Side-chain replacements in a minibinder for an HTH Mu-type domain-containing protein

The target is a bacterial HTH Mu-type domain-containing protein.

Target sequence: MPDIPCTHVTVTPLVVRPRDMDADRNVNNAVYFEYFHQSRLEHLARLGLWNPRSPQDDNVFALAENTCRYLARSFYGDVLSIWTATHAVGQSSFQLIYRVWRQNDDALIAASHSVQVWLDGSNRPTALPPHVRERLTASLCTDLPNMPSRE

Starting minibinder: MSRRARDRRRLIEAFAMINQAPRMGPQFLPIGLKMLAEVLSALIKEYKDSEEKMRLINELKADAAILVKKSDEEILERAIETIFKFFATP

Co-folded model of the target and the binder:
Amino acid sequence: MPDIPCTHVTVTPLVVRPRDMDADRNVNNAVYFEYFHQSRLEHLARLGLWNPRSPQDDNVFALAENTCRYLARSFYGDVLSIWTATHAVGQSSFQLIYRVWRQNDDALIAASHSVQVWLDGSNRPTALPPHVRERLTASLCTDLPNMPSRE
Amino acid sequence: MSRRARDRRRLIEAFAMINQAPRMGPQFLPIGLKMLAEVLSALIKEYKDSEEKMRLINELKADAAILVKKSDEEILERAIETIFKFFATP
């Protein structure tokens, strides 16, 4: 049962749906990337870096890397809490980290990170604009707790 | 993890569920409100003689009442800051 270490950790609650499950009756491993997609957008919206109601931006993020380490299975009806944090800020990129917790037993289900690259209006990698860098830097939380697991 | 760290985490999760309920589905609201009530009830019992702590609890109650009606990221952020302030002192 870890503490949330920083104010800018974004908590995204989810309920596992029947359609999320594989033939093995646990969440399909690819579905976790859909969960991370949702939690990433909620984190960016909270930082003022994404607005679903104003899609007319000259700048977009490209996802350069997205990983998932599967630590426990989850099942239909589980309530999950996805923690998202800004782990690092580079010149033209930034890294987010994710932890998926099951609320009922506080189990660590999955751990992930992603790398986003800032693009200009010509769809080319470019340095983070000052306001973007400022908001990401102010949100830095370089560590999220993880529990020792079987793997 | 200490009792205080657990209470801080549970408050943050409760506010996230309450804030998400209009978007993600009405089932999150009862879950979030139950969790909030459980933690706040325990904190009120522990800190009833502290004017400062009770003021912060009342601010959290007011923020939750706003979020029940409409998702608001500024109110959620304010609530999270109040939670961290509450646990910054004994």

All structures and binding effects described here are inferred by computation rather than observed in experiments.

If the starting binder takes on A16L and Q20S, both in helix 1, its engagement with the target is predicted to improve. The pose shifts, and the larger L16 keeps alanine's contact with target V11 while exchanging P13 for I4. Binder S20 retains glutamine's hydrogen bond to target E42 and lies against that residue instead of P13. The new nonpolar packing may help, but neither replacement can be credited alone. This design becomes the baseline, the best so far and the parent of the next variant.

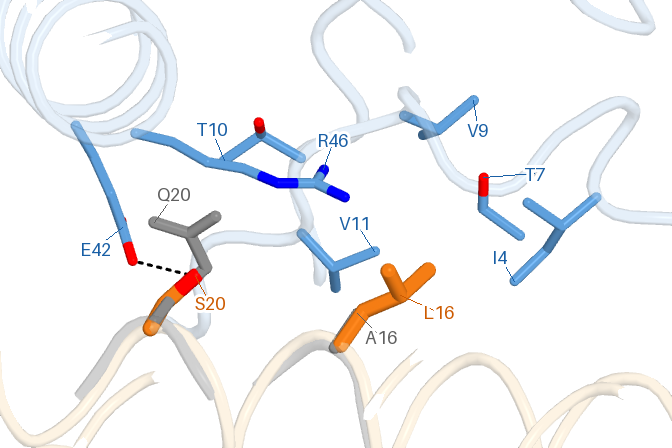
Q20S and A16L near target I4, V11 and E42, with the old binder laid onto the new pose, old side chains in gray, new ones in orange and target residues in blue. Dashes in these pictures mark polar contacts in a single prediction; a bond that most other predictions lack is treated as absent in the text.

Setting R8Y, L16P, R23P and F84I against the baseline gives a large predicted advantage to the baseline. The variant cannot be placed reliably on the target. Binder R8 and F84 have no stable contacts in the baseline, whereas L16 rests on target I4 and V11, and binder R23 on target A45 and R46. Proline lacks the amide hydrogen that helical hydrogen bonding requires, so distortion of helix 1 is a plausible cause.

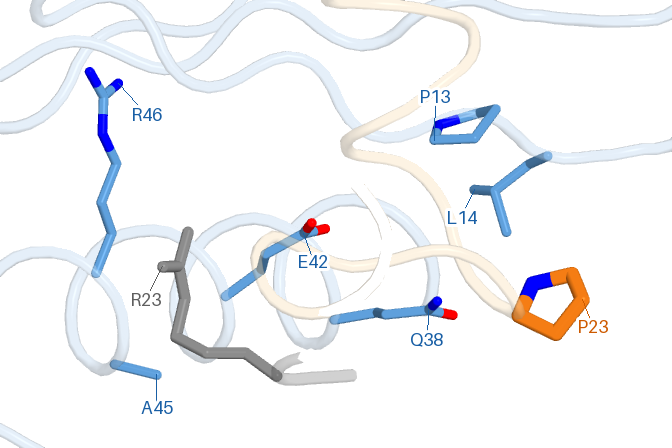
R23P, laid onto the earlier design's pose, with target E42, A45 and R46.

For the variant carrying M1N, R23H, M24R and E73Q, computed affinity is far lower than the baseline's. Its binding geometry is uncertain. In the baseline, binder M24 lies against target E42 and binder E73 forms a salt bridge with target R46. Glutamine cannot supply that charge, and histidine has less reach than R23. Either could matter more than the change at binder M1, which has no lasting contact to lose.

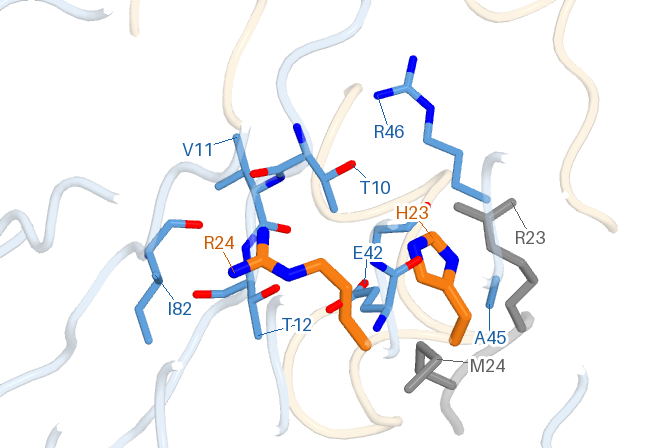
R23H and M24R, laid onto the earlier design's pose, with target T12, E42, A45 and R46.

The design with R10D and P22A is built from the baseline and is predicted to be much the weaker binder. In helix 1, R10 donates a hydrogen bond to the backbone of target Q103, while D10 finds no steady partner. Binder R6 also loses its salt bridge with target D106. An added carboxylate may be unwelcome near that acidic residue. Position 22 makes no consistent contact in either form, although replacing its proline could alter the shape of the helix.

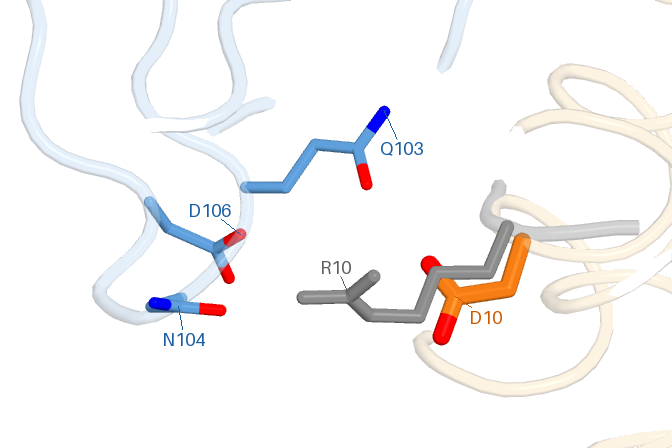
R10D with target Q103, N104 and D106.

If the binder takes on E73D in helix 4, its engagement with the target is expected to be impaired. Both acids form a salt bridge with target R46, so the contacts do not explain the loss. Aspartate is shorter by a methylene group and may meet the arginine less comfortably in this pose.

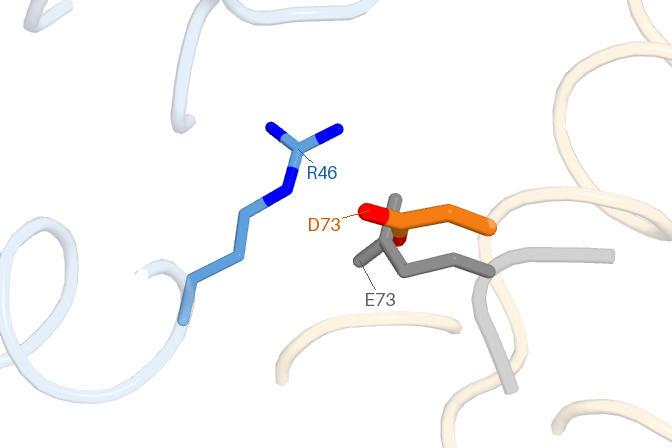
E73D with target R46.

Between R23W and the baseline, predicted binding strongly favors the baseline. Binder R23 lies against target A45 and R46, despite sharing the charge of R46. Tryptophan removes that repulsion but touches only A45, and binder S20 loses its hydrogen bond and packing with target E42. The rigid indole seems to unsettle its neighborhood, costing more than the relief of like charges returns.

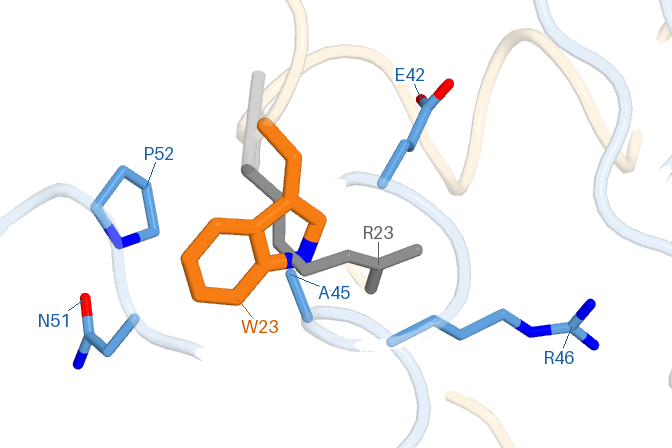
R23W with target E42, A45 and R46.

Variant I31R has a modelled affinity far below that of the baseline. In helix 2, I31 sits on target P13 and V79, a nonpolar surface suited to a branched hydrocarbon. With arginine, no dependable pose emerges. The likely difficulty is that a charged group must shed water to occupy this site and receives little in return.

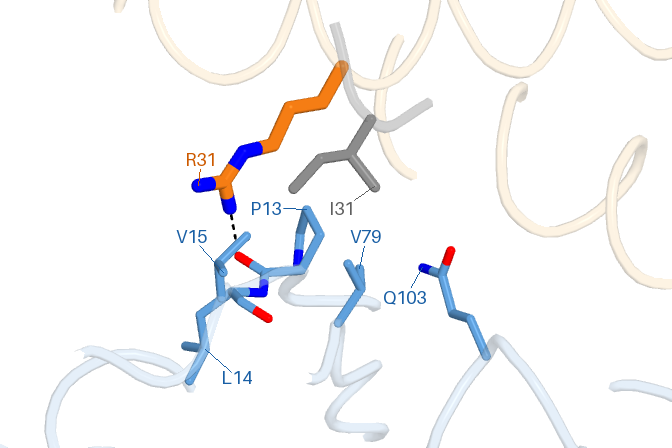
I31R with target P13, V15 and V79.

Built from the baseline, the variant with E13K and F28L is computed to be the weaker binder by a wide margin. Its placement is unresolved. In the baseline, E13 of helix 1 contacts target I4 and V11 and hydrogen bonds to S81, while F28 of helix 2 covers target P13 and Q38. Lysine cannot accept a hydrogen bond as glutamate does, and leucine offers less surface than an aromatic ring. Either change, or both, may be responsible.

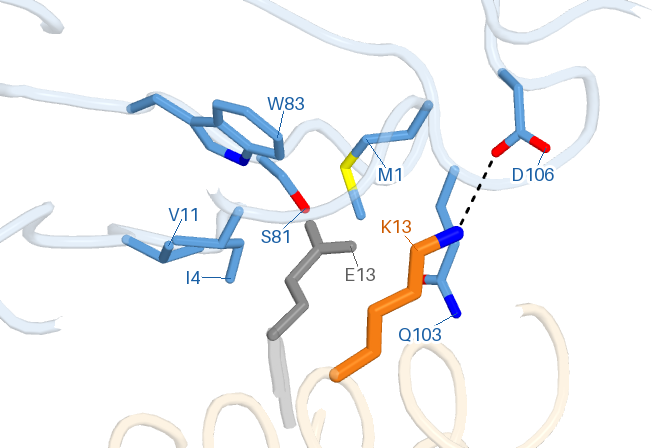
E13K with target I4, V11, S81 and W83.

If the binder takes on I12L, M17S, R23K and E73R, its engagement is predicted to be severely impaired. No trustworthy arrangement of the complex results. Binder I12 ordinarily touches target I4, and binder M17 spans target V11 and P13. The replacements at 12 and 23 are conservative, but serine gives up most of methionine's nonpolar surface, and R73 would face target R46 with a like charge. These are the more obvious suspects, though neither is isolated.

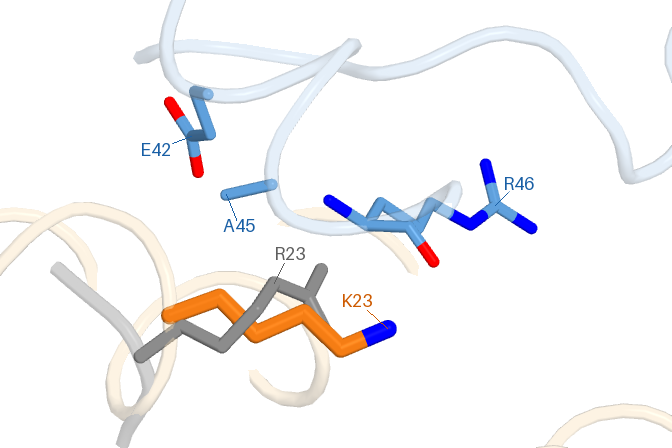
R23K, laid onto the earlier design's pose, with target E42, A45 and R46.

Comparing L16G, M24L, P30E and T89S with the baseline, the predicted advantage lies heavily with the baseline. The variant has no well-defined position on the target. Glycine removes the side chain that meets target I4 and V11 and may loosen helix 1, while leucine reshapes the one beside target E42. Binder P30 and T89 have no persistent contacts in the baseline, so any effect there may be indirect.

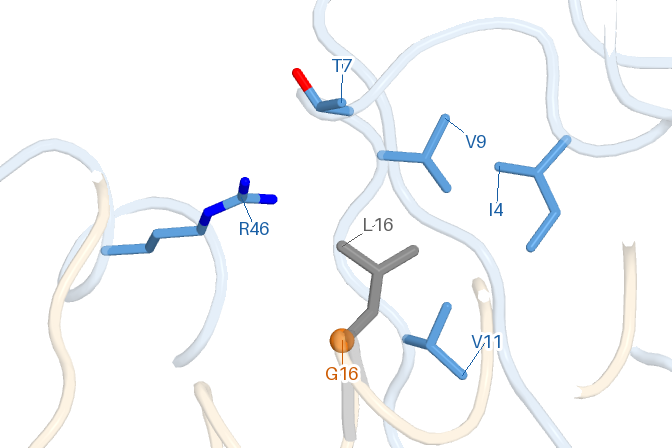
L16G, laid onto the earlier design's pose, with target I4, V9 and V11.

For variant F84N, in helix 4, predicted affinity is higher than the baseline's. Neither side chain holds a steady contact with the target in this pose. Elsewhere, binder M1 gains packing against target P2, and binder M24 against target W50. The benefit may therefore come from a small adjustment of the complex, since the local contacts offer no explanation. F84N is carried into the new baseline.

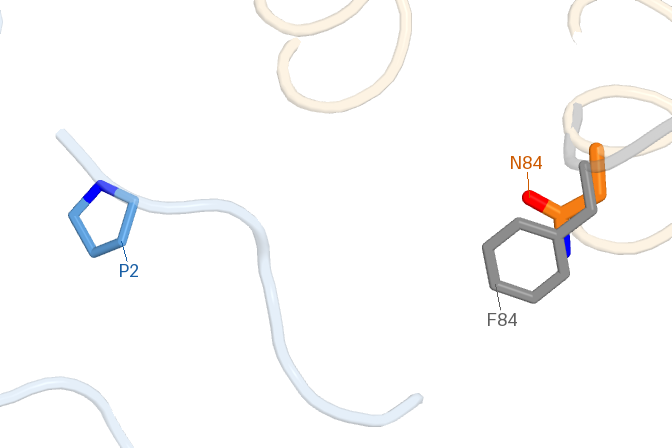
F84N with target P2.

The E73D variant is built again, now from the baseline containing N84, and is predicted to be the weaker binder. Glutamate both lies along target R46 and pairs with its charge, whereas aspartate keeps only the salt bridge. The longer side chain appears to add useful packing in this arrangement.

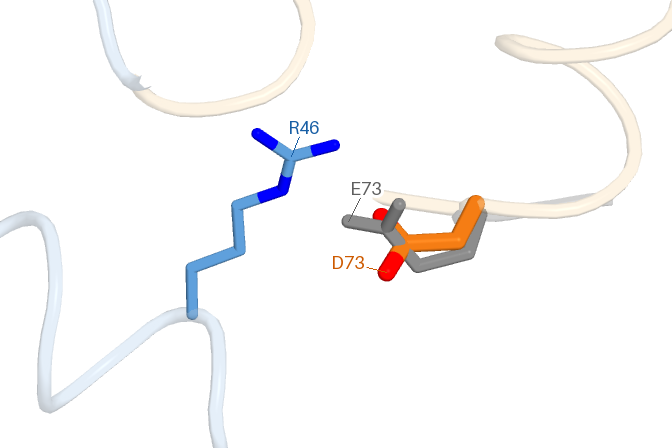
E73D beside target R46.

If the binder takes on L16S, E73D, E77T and N84F together, its engagement is predicted to be greatly enhanced. The pose shifts, and the restored F84 now lies across target P5, C6 and T7. Binder T77 hydrogen bonds to target R46, where E77 has no stable partner, and binder D73 rests against that arginine without a salt bridge. Binder S16 keeps contact with target V11 but leaves I4. Elsewhere, binder M1 and A5 gain target D3 and binder R8 bonds to the backbone of target I4, although binder R6 and E13 give up contacts.

No single replacement can claim the gain. Taken separately in earlier designs, D73 and F84 are each less favorable than their alternatives, which suggests that their value depends on the pose and their neighbors. All four replacements pass into the baseline.

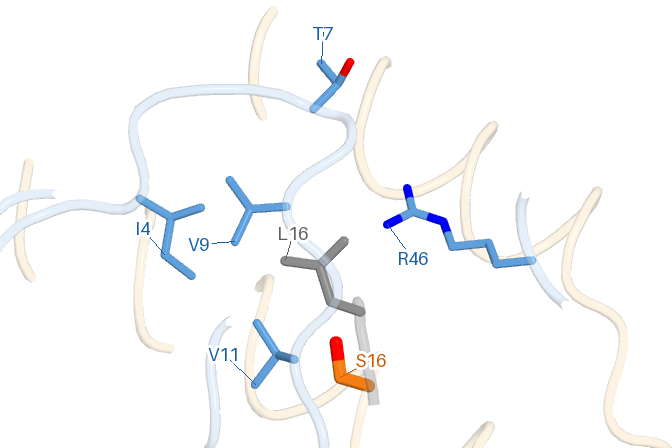
L16S with target I4, T7, V9 and V11.

F28Y against this baseline gives a large predicted advantage to the baseline. Tyrosine preserves the ring's contacts with target P13, L14 and V15 and adds a hydrogen bond to the V15 backbone. Among other rearrangements, however, binder M24 loses target T12 and P13. Accommodating and desolvating the hydroxyl may cost more than the new bond provides.

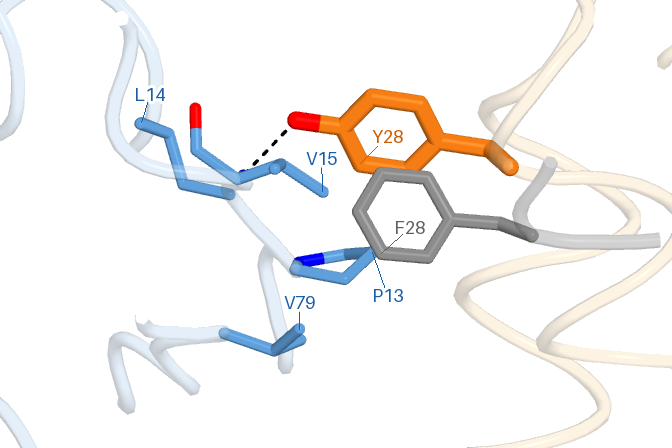
F28Y with target P13, L14, V15 and V79.

The variant with A14G and T77D has a much lower computed affinity than the baseline. Despite its complementary charge, D77 fails to replace threonine's hydrogen bond to target R46. Binder M1 also loses target P2 and D3, and binder F84 loses target P5. Position 14 has no regular contact either way, but glycine could destabilize helix 1, so the cause may be shared.

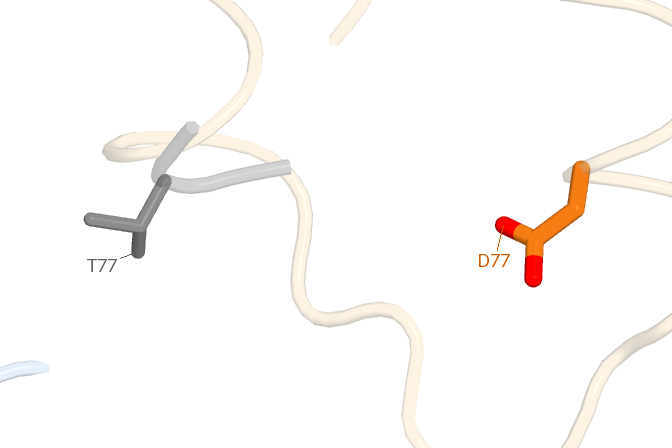
T77D, with the old binder laid onto the new pose and no target residue close enough to be drawn.

The design with R9E, S20E, F28A and D73E, made from the baseline, is expected to be by far the weaker binder. It settles into no credible pose. In the baseline, R9 lies against target M1, I4 and W83, bonds to the backbone of that methionine and pairs with target D106, which glutamate would repel. F28A removes the ring covering target P13, L14 and V15. These losses seem the likeliest causes, although binder E20 would also bring a like charge toward target E42, and the effect of D73E cannot be separated.

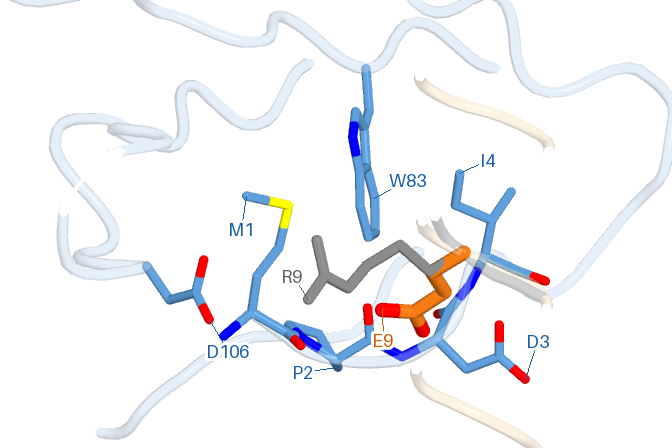
R9E, laid onto the earlier design's pose, with target M1, I4, W83 and D106.

If the binder takes on M24L, D73S, I80Q and F84N, its engagement is predicted to fall sharply. Binder L24 keeps target P13 and Q38 but trades T12 and L14 for E42. In helix 4, S73 only grazes target R46, and binder Q80 leaves target T7 to hydrogen bond with that arginine. Binder N84 merely brushes target T7, where phenylalanine covers P5 through T7, and binder M1 and A5 lose their contacts too. The combined loss of packing probably outweighs the new polar bond.

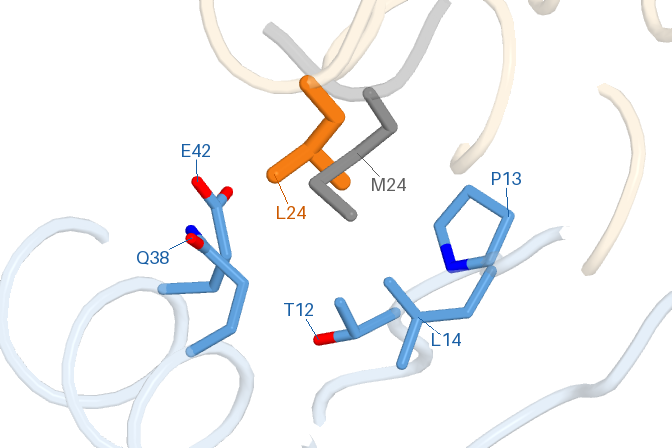
M24L with target T12, P13, L14, Q38 and E42.

The best design overall is the one produced by L16S, E73D, E77T and N84F. It differs from the start by A16S, Q20S, E73D and E77T, has a confidently modelled interface and is predicted to bind far better.

Final sequence: MSRRARDRRRLIEAFSMINSAPRMGPQFLPIGLKMLAEVLSALIKEYKDSEEKMRLINELKADAAILVKKSDDEILTRAIETIFKFFATP

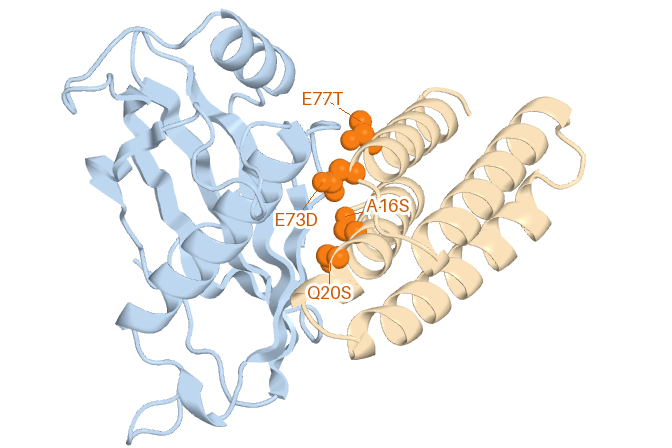
The whole final complex, with the target in pale blue, the binder in pale orange and the side chains that differ from the start as orange spheres.

The predictions favor a binder that covers the target's N-terminal loop and the following strand with largely nonpolar packing. Binder I12 meets target I4, binder M17, M24 and F28 cover target T12 through V15, and binder I80 and F84 cover target P5 through T7. Position 28 does best with phenylalanine among the residues tried, and position 31 prefers isoleucine to arginine. An aromatic ring at 84 appears useful only when the pose brings it onto the loop.

Around this packing, the favored design places binder R8, R9 and R23 opposite target D3, D106 and E42, respectively. Serines fit at binder positions 16 and 20, and binder D73 and T77 meet target R46, though these are supported only as parts of combinations. The predictions argue against tryptophan at 23, tyrosine at 28 and arginine at 31. With less certainty, because the replacements come in groups, they also discourage new prolines, glycines or charge reversals in helix 1. An added hydrogen bond or a relieved repulsion is not enough when neighboring packing is lost.